The starting design is an 84-residue helical minibinder that lies against the strands of its target, a HicA-family addiction module toxin from Lactobacillaceae. Every structure and outcome here is a computed prediction, and none has been verified by measurement.

Target sequence: MVEYNFKKLSKMAKTKGFEVVRIKGSHHQFLNKTTRELVTIPNHGNNPIAKGTAQKIIKALGYK

Starting binder: SYEEKLKEAASLLSRLLGMSEKKAEAILKKLGDDGEGLIEVVAINLKGAEEEGESEAEVEKIVRKTLKSNPKLMRSFAEVAKAQ

A model of the two together, with the target as the first chain:
Amino acid sequence: MVEYNFKKLSKMAKTKGFEVVRIKGSHHQFLNKTTRELVTIPNHGNNPIAKGTAQKIIKALGYK
Amino acid sequence: SYEEKLKEAASLLSRLLGMSEKKAEAILKKLGDDGEGLIEVVAINLKGAEEEGESEAEVEKIVRKTLKSNPKLMRSFAEVAKAQ
């Protein structure tokens, strides 16, 4: 079972050309300047992000 | 509109950096795509502030934290500001 946390998802976002543009509490909003897509990634530190939430984020970032 | 977002970005950045709004606006216009990027970052944060009911002071703190966390957003602006 692969667990995702903020560090892993943030790295995946940067690989696809997203960069953080707003940080409110634990919510980090990432923008892809090319596609104009915005994706929010929760920062729970080292704690895993819920599997369903992580999969929705991964899909939104442009991974299958 | 672009002009509205430009003025809002200049106003906020001027307060964060301790420069006049006119100077901040002039720098943003000089930066082309990098300036448009900063204008959009500010616009995203101001929209978030409206949605969250954040005060002007709160949105300034959020933008300051965001720019500190992603310093490349300010790189071109800082270079032009230094060179005048």

From binder helix 3, V41 and I44 rest on target V21, N45 hydrogen-bonds to the target at V21 and R22, and E40 reaches target L31 and R36. Binder E52 and E54 form salt bridges with the basic patch made by target R22 and K24. Helix 4 lines the same strand with I62, K65 and T66, while binder N70 and K72 meet target V20 and E19, respectively.

Each candidate applies its swaps to the parent sequence, the best binder so far.

## Candidate 1

The swaps are I44W+N45E+K72N. In the parent sequence, I44 touches target V21, N45 hydrogen-bonds to target V21 and R22, and K72 pairs with target E19. The variant gives a large loss in predicted affinity.

It has no reliable pose, so the cause is uncertain. Tryptophan may crowd the strand, and glutamate cannot donate hydrogen bonds as asparagine does.

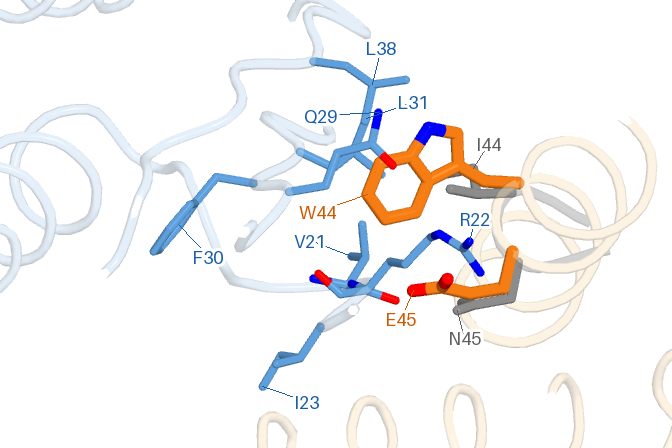
I44W+N45E laid onto the parent's pose, with old side chains gray, new ones orange, and target V21, R22, I23, Q29, F30, L31 and L38 blue. The close-ups each come from a single predicted structure, whose polar contacts are dashed; the discussion ignores those that don't recur across predictions.

## Candidate 2

E54R+L73H changes a loop glutamate that bridges to target R22 and K24, and a helix 5 leucine that grazes target E19 and V20. Against the target, the variant is predicted to perform worse than the parent sequence.

Its placement is unresolved. An arginine facing the basic patch plausibly turns attraction into repulsion, though L73H may contribute.

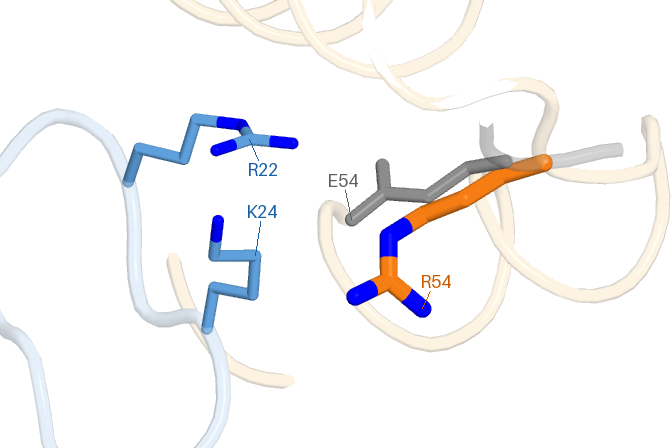
E54R beside target R22 and K24.

## Candidate 3

E36Q+E40N+V41I falls within helix 3. E36 has no lasting target contact, E40 touches target L31 and pairs with target R36, and V41 rests on target V21. The annotation is probably a neutral change, and the parent sequence stays.

N40 still touches target L31 and hydrogen-bonds to target R36, while I41 still covers target V21. Similar chemistry seems to preserve the fit, although binder N45 and N70 lose backbone hydrogen bonds.

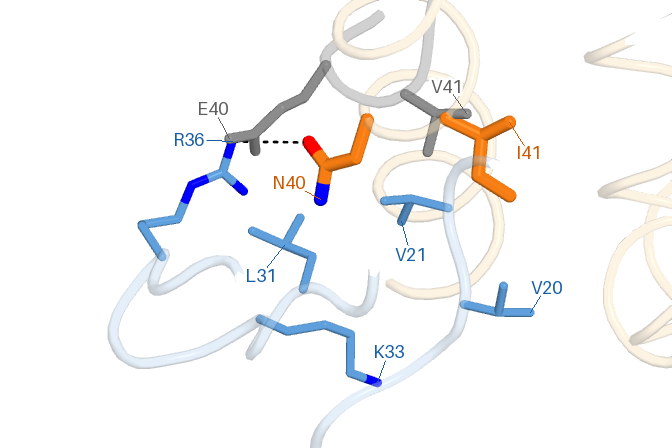
E40N+V41I with target V20, V21, L31, K33 and R36.

## Candidate 4

The change is G48Y+E54W+K65M. G48 in helix 3 skims target R22, E54 pairs with the basic patch, and K65 in helix 4 leans on target I23. The modelled hold on the target is far looser.

No dependable pose emerges. Bulky rings may not fit around target R22, and W54 cannot form salt bridges.

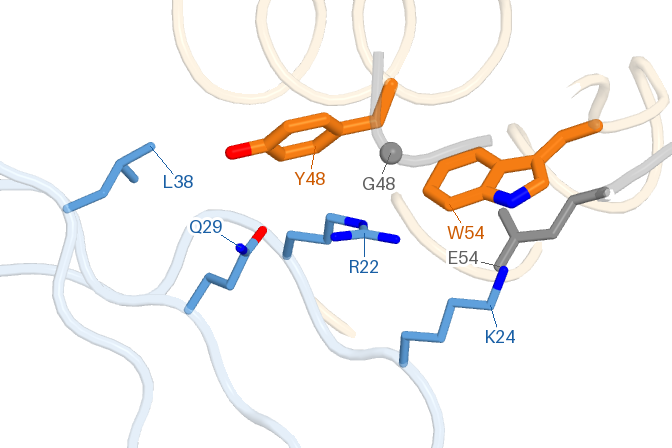
G48Y+E54W with target R22, K24, Q29 and L38.

## Candidate 5

V41K+N45K replaces the helix 3 valine on target V21 and the asparagine bonded to target V21 and R22. Relative to the parent sequence, the variant is expected to reduce binding greatly.

The new contacts cannot be assigned. A likely problem is positive charge, placed both on a nonpolar surface and next to target R22.

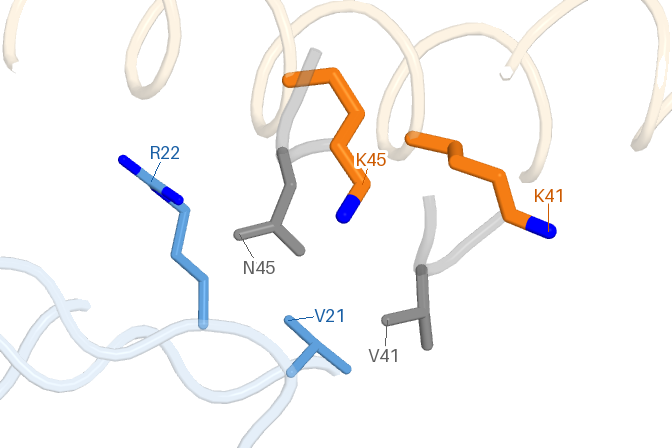
V41K+N45K facing target V21 and R22.

## Candidate 6

E40L+L46K alters helix 3, where E40 meets target L31 and R36 and L46 makes no consistent contact. The variant comes out at about parity in predicted affinity and is not kept.

L40 lies against the same target residues, and binder I44 picks up target L38. Nonpolar packing may make up for the missing salt bridge.

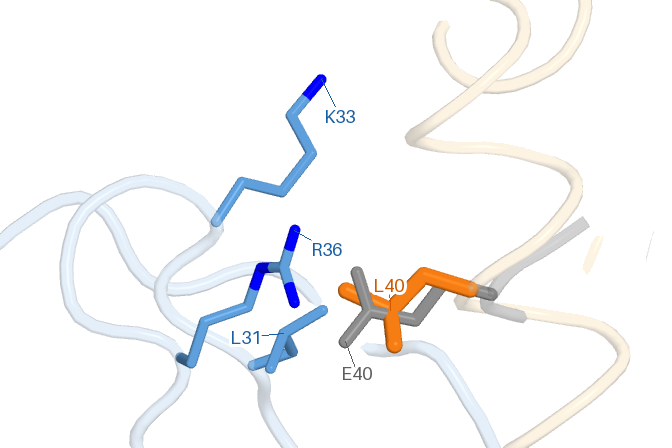
E40L near target L31, K33 and R36.

## Candidate 7

The swaps are G37Y+I62Q. G37 in helix 3 only brushes target K33, and I62 in helix 4 sits against target K24. The variant is predicted to perform far better against the target, and it becomes the parent sequence.

Y37 hydrogen-bonds to target E19 and nestles among target E19, L31, K33 and R36. Q62 lies against target R22 and hydrogen-bonds to the backbone of target I23. The backbones of binder D33 and G48 now bond to target R36 and R22, respectively, while N45 gives up its hydrogen bonds to target R22. The ring probably fills space that glycine leaves empty while the amide secures the strand, but their shares of the gain cannot be separated.

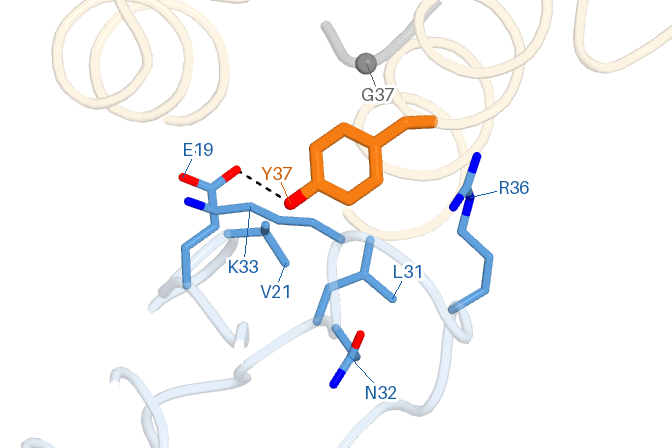
G37Y with target E19, V21, L31, N32, K33 and R36.

## Candidate 8

D33G+Q62S changes the helix 3 aspartate whose backbone bonds to target R36, and the glutamine on target R22 and I23. This one is annotated as probably a much worse binder.

G33 has no stable contact, and S62 scarcely reaches target I23. Serine seems too short to stand in for glutamine, and glycine may loosen the helix.

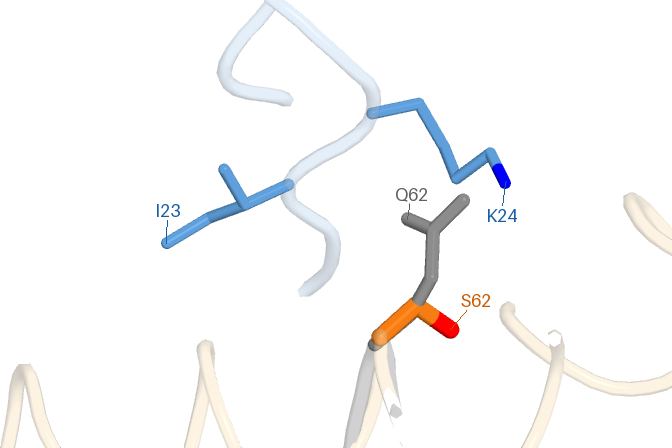
Q62S with target I23 and K24, the old binder laid onto the new pose.

## Candidate 9

The change is N45H+A49L+E54K. N45 bonds to the backbone of target V21 and touches target R22, which binder A49 grazes from helix 3 and binder E54 holds by a salt bridge. The computed effect is a much looser hold.

The binder has no trustworthy placement. Charge reversal at position 54 may repel the basic patch, as suspected in candidate 2, and the larger H45 and L49 may crowd it.

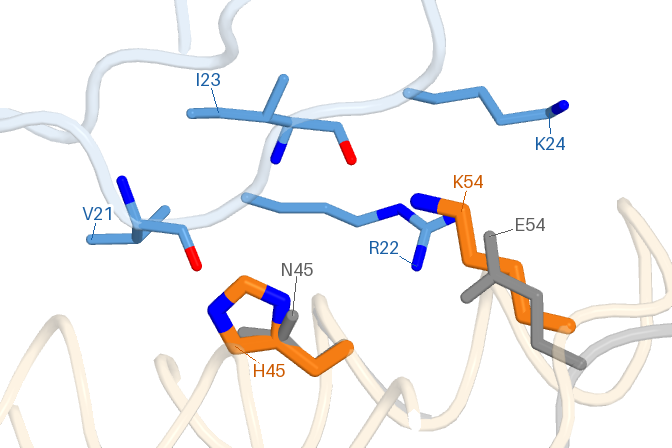
N45H+E54K laid onto the parent's pose, with target V21, R22, I23 and K24.

## Candidate 10

D33G+Y37R+E52N spans helix 3. D33 bonds to target R36, Y37 sits among target E19, L31, K33 and R36, and E52 pairs with target K24. What the variant does to predicted binding is reduce it.

R37 brings a like charge close to target K33, G33 loses contact, and N52 only skims the basic patch. Binder I44 also leaves target L31 and L38. Repulsion and lost packing are plausible causes.

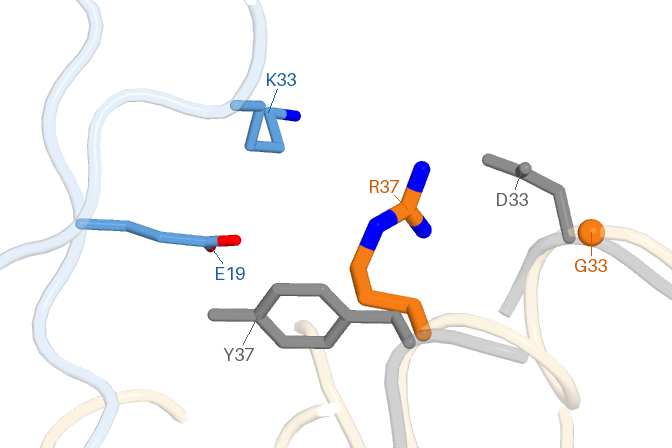
Y37R+D33G with target E19 and K33, the old binder laid onto the new pose.

## Candidate 11

Y37D+A49S replaces the same tyrosine, along with an alanine at the fringe of target R22. The variant gives a loss in predicted affinity.

D37 forms a salt bridge with target K33, and S49 stays peripheral. Binder E40 and I44 come off target L31, and D33 loses its bond to target R36. A complementary charge apparently cannot replace the ring's broad contact.

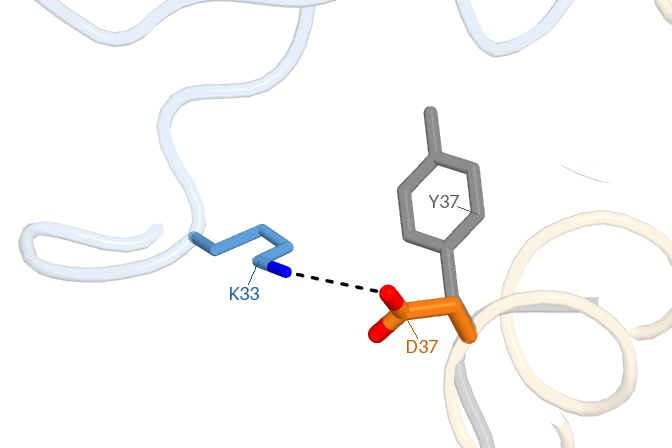
Y37D with target K33, the old binder laid onto the new pose.

## Candidate 12

The swaps are R15K+Y37F+S69A. R15 in helix 1 has no regular target contact, Y37 hydrogen-bonds to target E19, and S69 in helix 4 grazes that same glutamate. The variant is predicted to perform worse than the parent sequence.

F37 touches target E19, V21 and K33, but lacks the hydrogen bond and misses target L31 and R36. K15 and A69 make little or no contact. The tyrosine hydroxyl may help position the ring, though this swap is not tested alone.

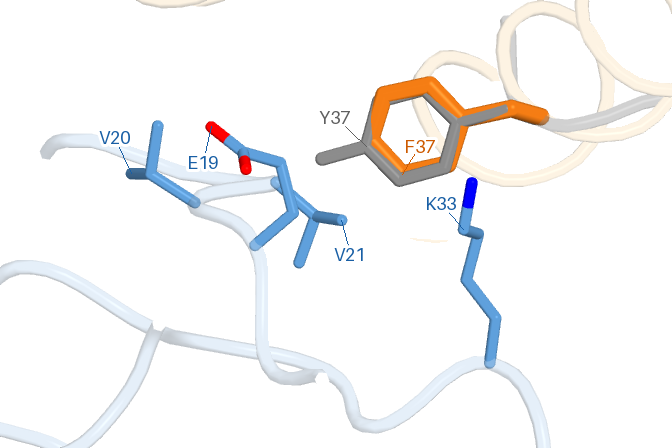
Y37F with target E19, V20, V21 and K33, the old binder laid onto the new pose.

## Candidate 13

The swaps are E36Q+E52Q+N70D. E36 brushes target R36, E52 pairs with target K24, and loop residue N70 hydrogen-bonds to target E19. The annotation is probably no real change, so the parent sequence stands.

Q36 rests on target R36, Q52 touches target K24 without a salt bridge, and D70 pairs with target K33. Binder Y37 loses target E19 and R36. Gains and losses may cancel, which suggests that the tyrosine's hydrogen bond can be compensated for.

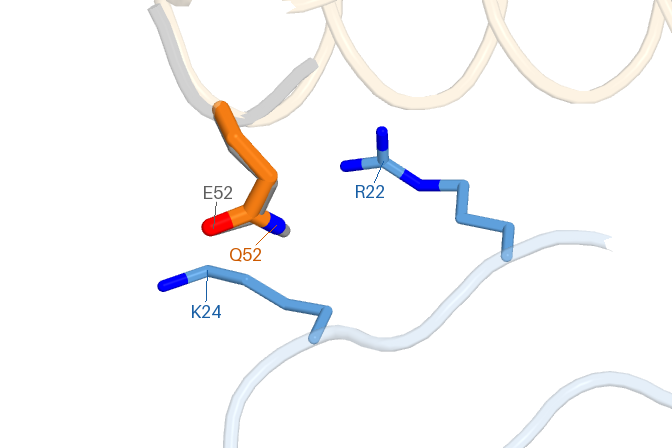
E52Q beside target R22 and K24.

## Candidate 14

The change is D33W+Y37R+V41L. D33 bonds to target R36, Y37 spans the surface around target L31, and V41 covers target V21. The predicted hold is far looser.

R37 pairs with target E19 but again sits near target K33, which binder W33 hardly touches. L41 stays on target V21, while Q62 loses its bond to target I23. Arginine again seems a poor substitute for the ring, and the other swaps may shift the helix.

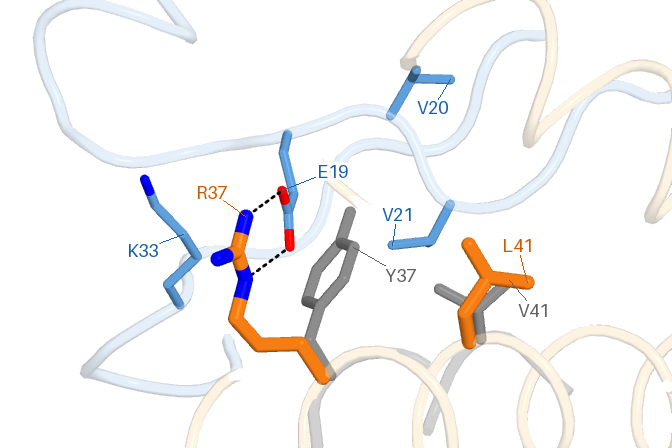
Y37R+V41L with target E19, V20, V21 and K33, the old binder laid onto the new pose.

## Candidate 15

D33P+E54P puts prolines where D33 bonds to target R36 and E54 pairs with target R22. Relative to the parent sequence, the variant sharply reduces computed binding.

P33 keeps the backbone bond, but P54 makes no lasting contact. New salt bridges, from binder E36 to target R36 and binder E52 to target R22, do not appear to compensate. The missing loop charge or backbone strain from either proline could be responsible.

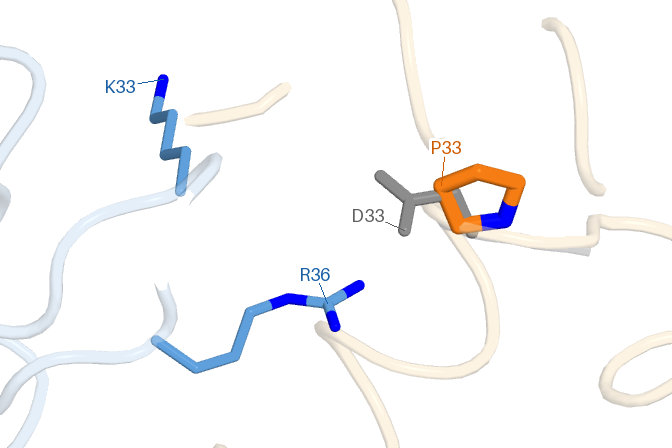
D33P near target K33 and R36.

## Candidate 16

Y37E+Q62M replaces the tyrosine among target E19, L31, K33 and R36, and the glutamine on target R22 and I23. The variant gives a large loss in predicted affinity.

E37 pairs with target K33, M62 lies on target K24, and the backbone bonds from binder D33 and G48 disappear. The likely costs are the ring's packing and the amide's hydrogen bond, which methionine cannot reproduce.

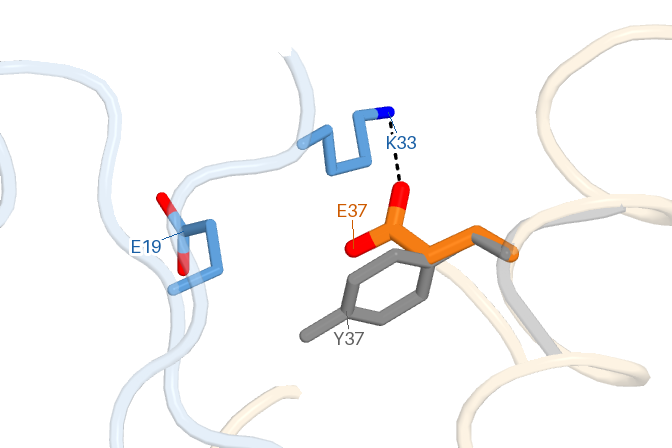
Y37E with target E19 and K33, the old binder laid onto the new pose.

## Candidate 17

The swaps are R15K+E52D+E60I. E52 touches and pairs with target K24, while R15 in helix 1 and E60 in helix 4 have no persistent target contact. The variant is predicted to perform better against the target and becomes the parent sequence.

D52 still touches target K24 but forms its salt bridge with target R22. The shorter acid may suit this patch better. K15 and I60 remain off the interface, so contacts cannot explain any part they play.

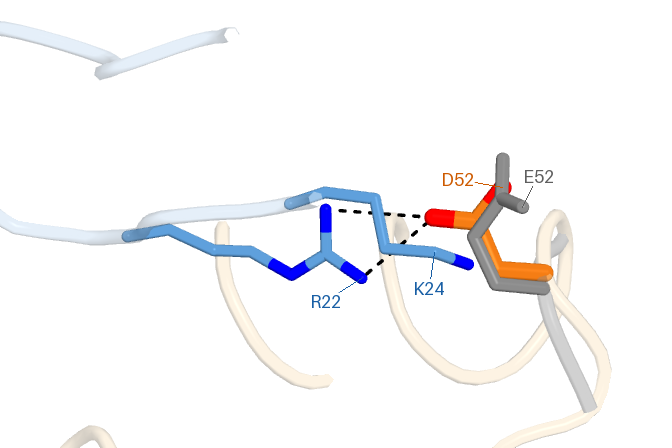
E52D beside target R22 and K24.

## The resulting design

Candidate 17 is the best overall and carries R15K+G37Y+E52D+E60I+I62Q. It is predicted to bind far better than the starting design, with a confidently modelled interface.

Final binder: SYEEKLKEAASLLSKLLGMSEKKAEAILKKLGDDGEYLIEVVAINLKGAEEDGESEAEVIKQVRKTLKSNPKLMRSFAEVAKAQ

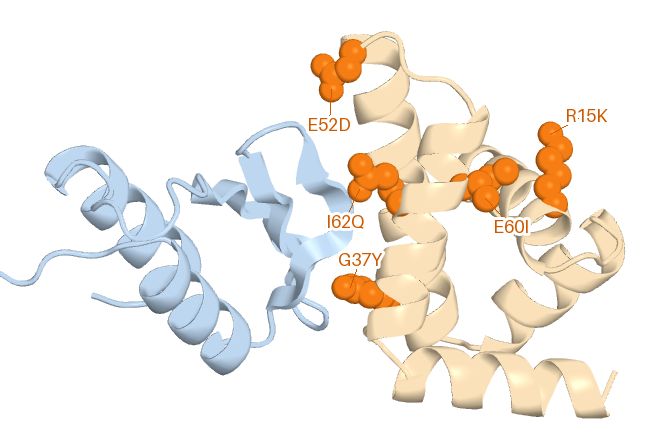
The whole final complex, with the target pale blue, the binder pale orange, and side chains that differ from the start as orange spheres.

## What this target wants

The predictions favor tyrosine at binder position 37, where its ring covers target L31, K33 and R36 and its hydroxyl can reach target E19. Beside it, they favor moderately sized nonpolar residues: V41 on target V21, and I44 across target V21, L31 and L38.

Along the strand, the preferred side chains are neutral and polar, with N45, Q62 and T66 hydrogen-bonding to the target backbone at V21 and I23. Acids at binder positions 52 and 54 complement target R22 and K24. The backbones of binder D33 and G48 add hydrogen bonds to target R36 and R22. Binder positions 36, 40 and 70 appear more tolerant.

The predictions disfavor variants that put a charged residue or phenylalanine at binder position 37, remove the acid at 54, replace N45, or exchange Q62 for serine or methionine. Variants with lysine at 41, large rings at 44 or 48, or a replacement for D33 also fare poorly. Every swap is tested in combination, so the trends that recur, especially at positions 37 and 54, deserve the most weight.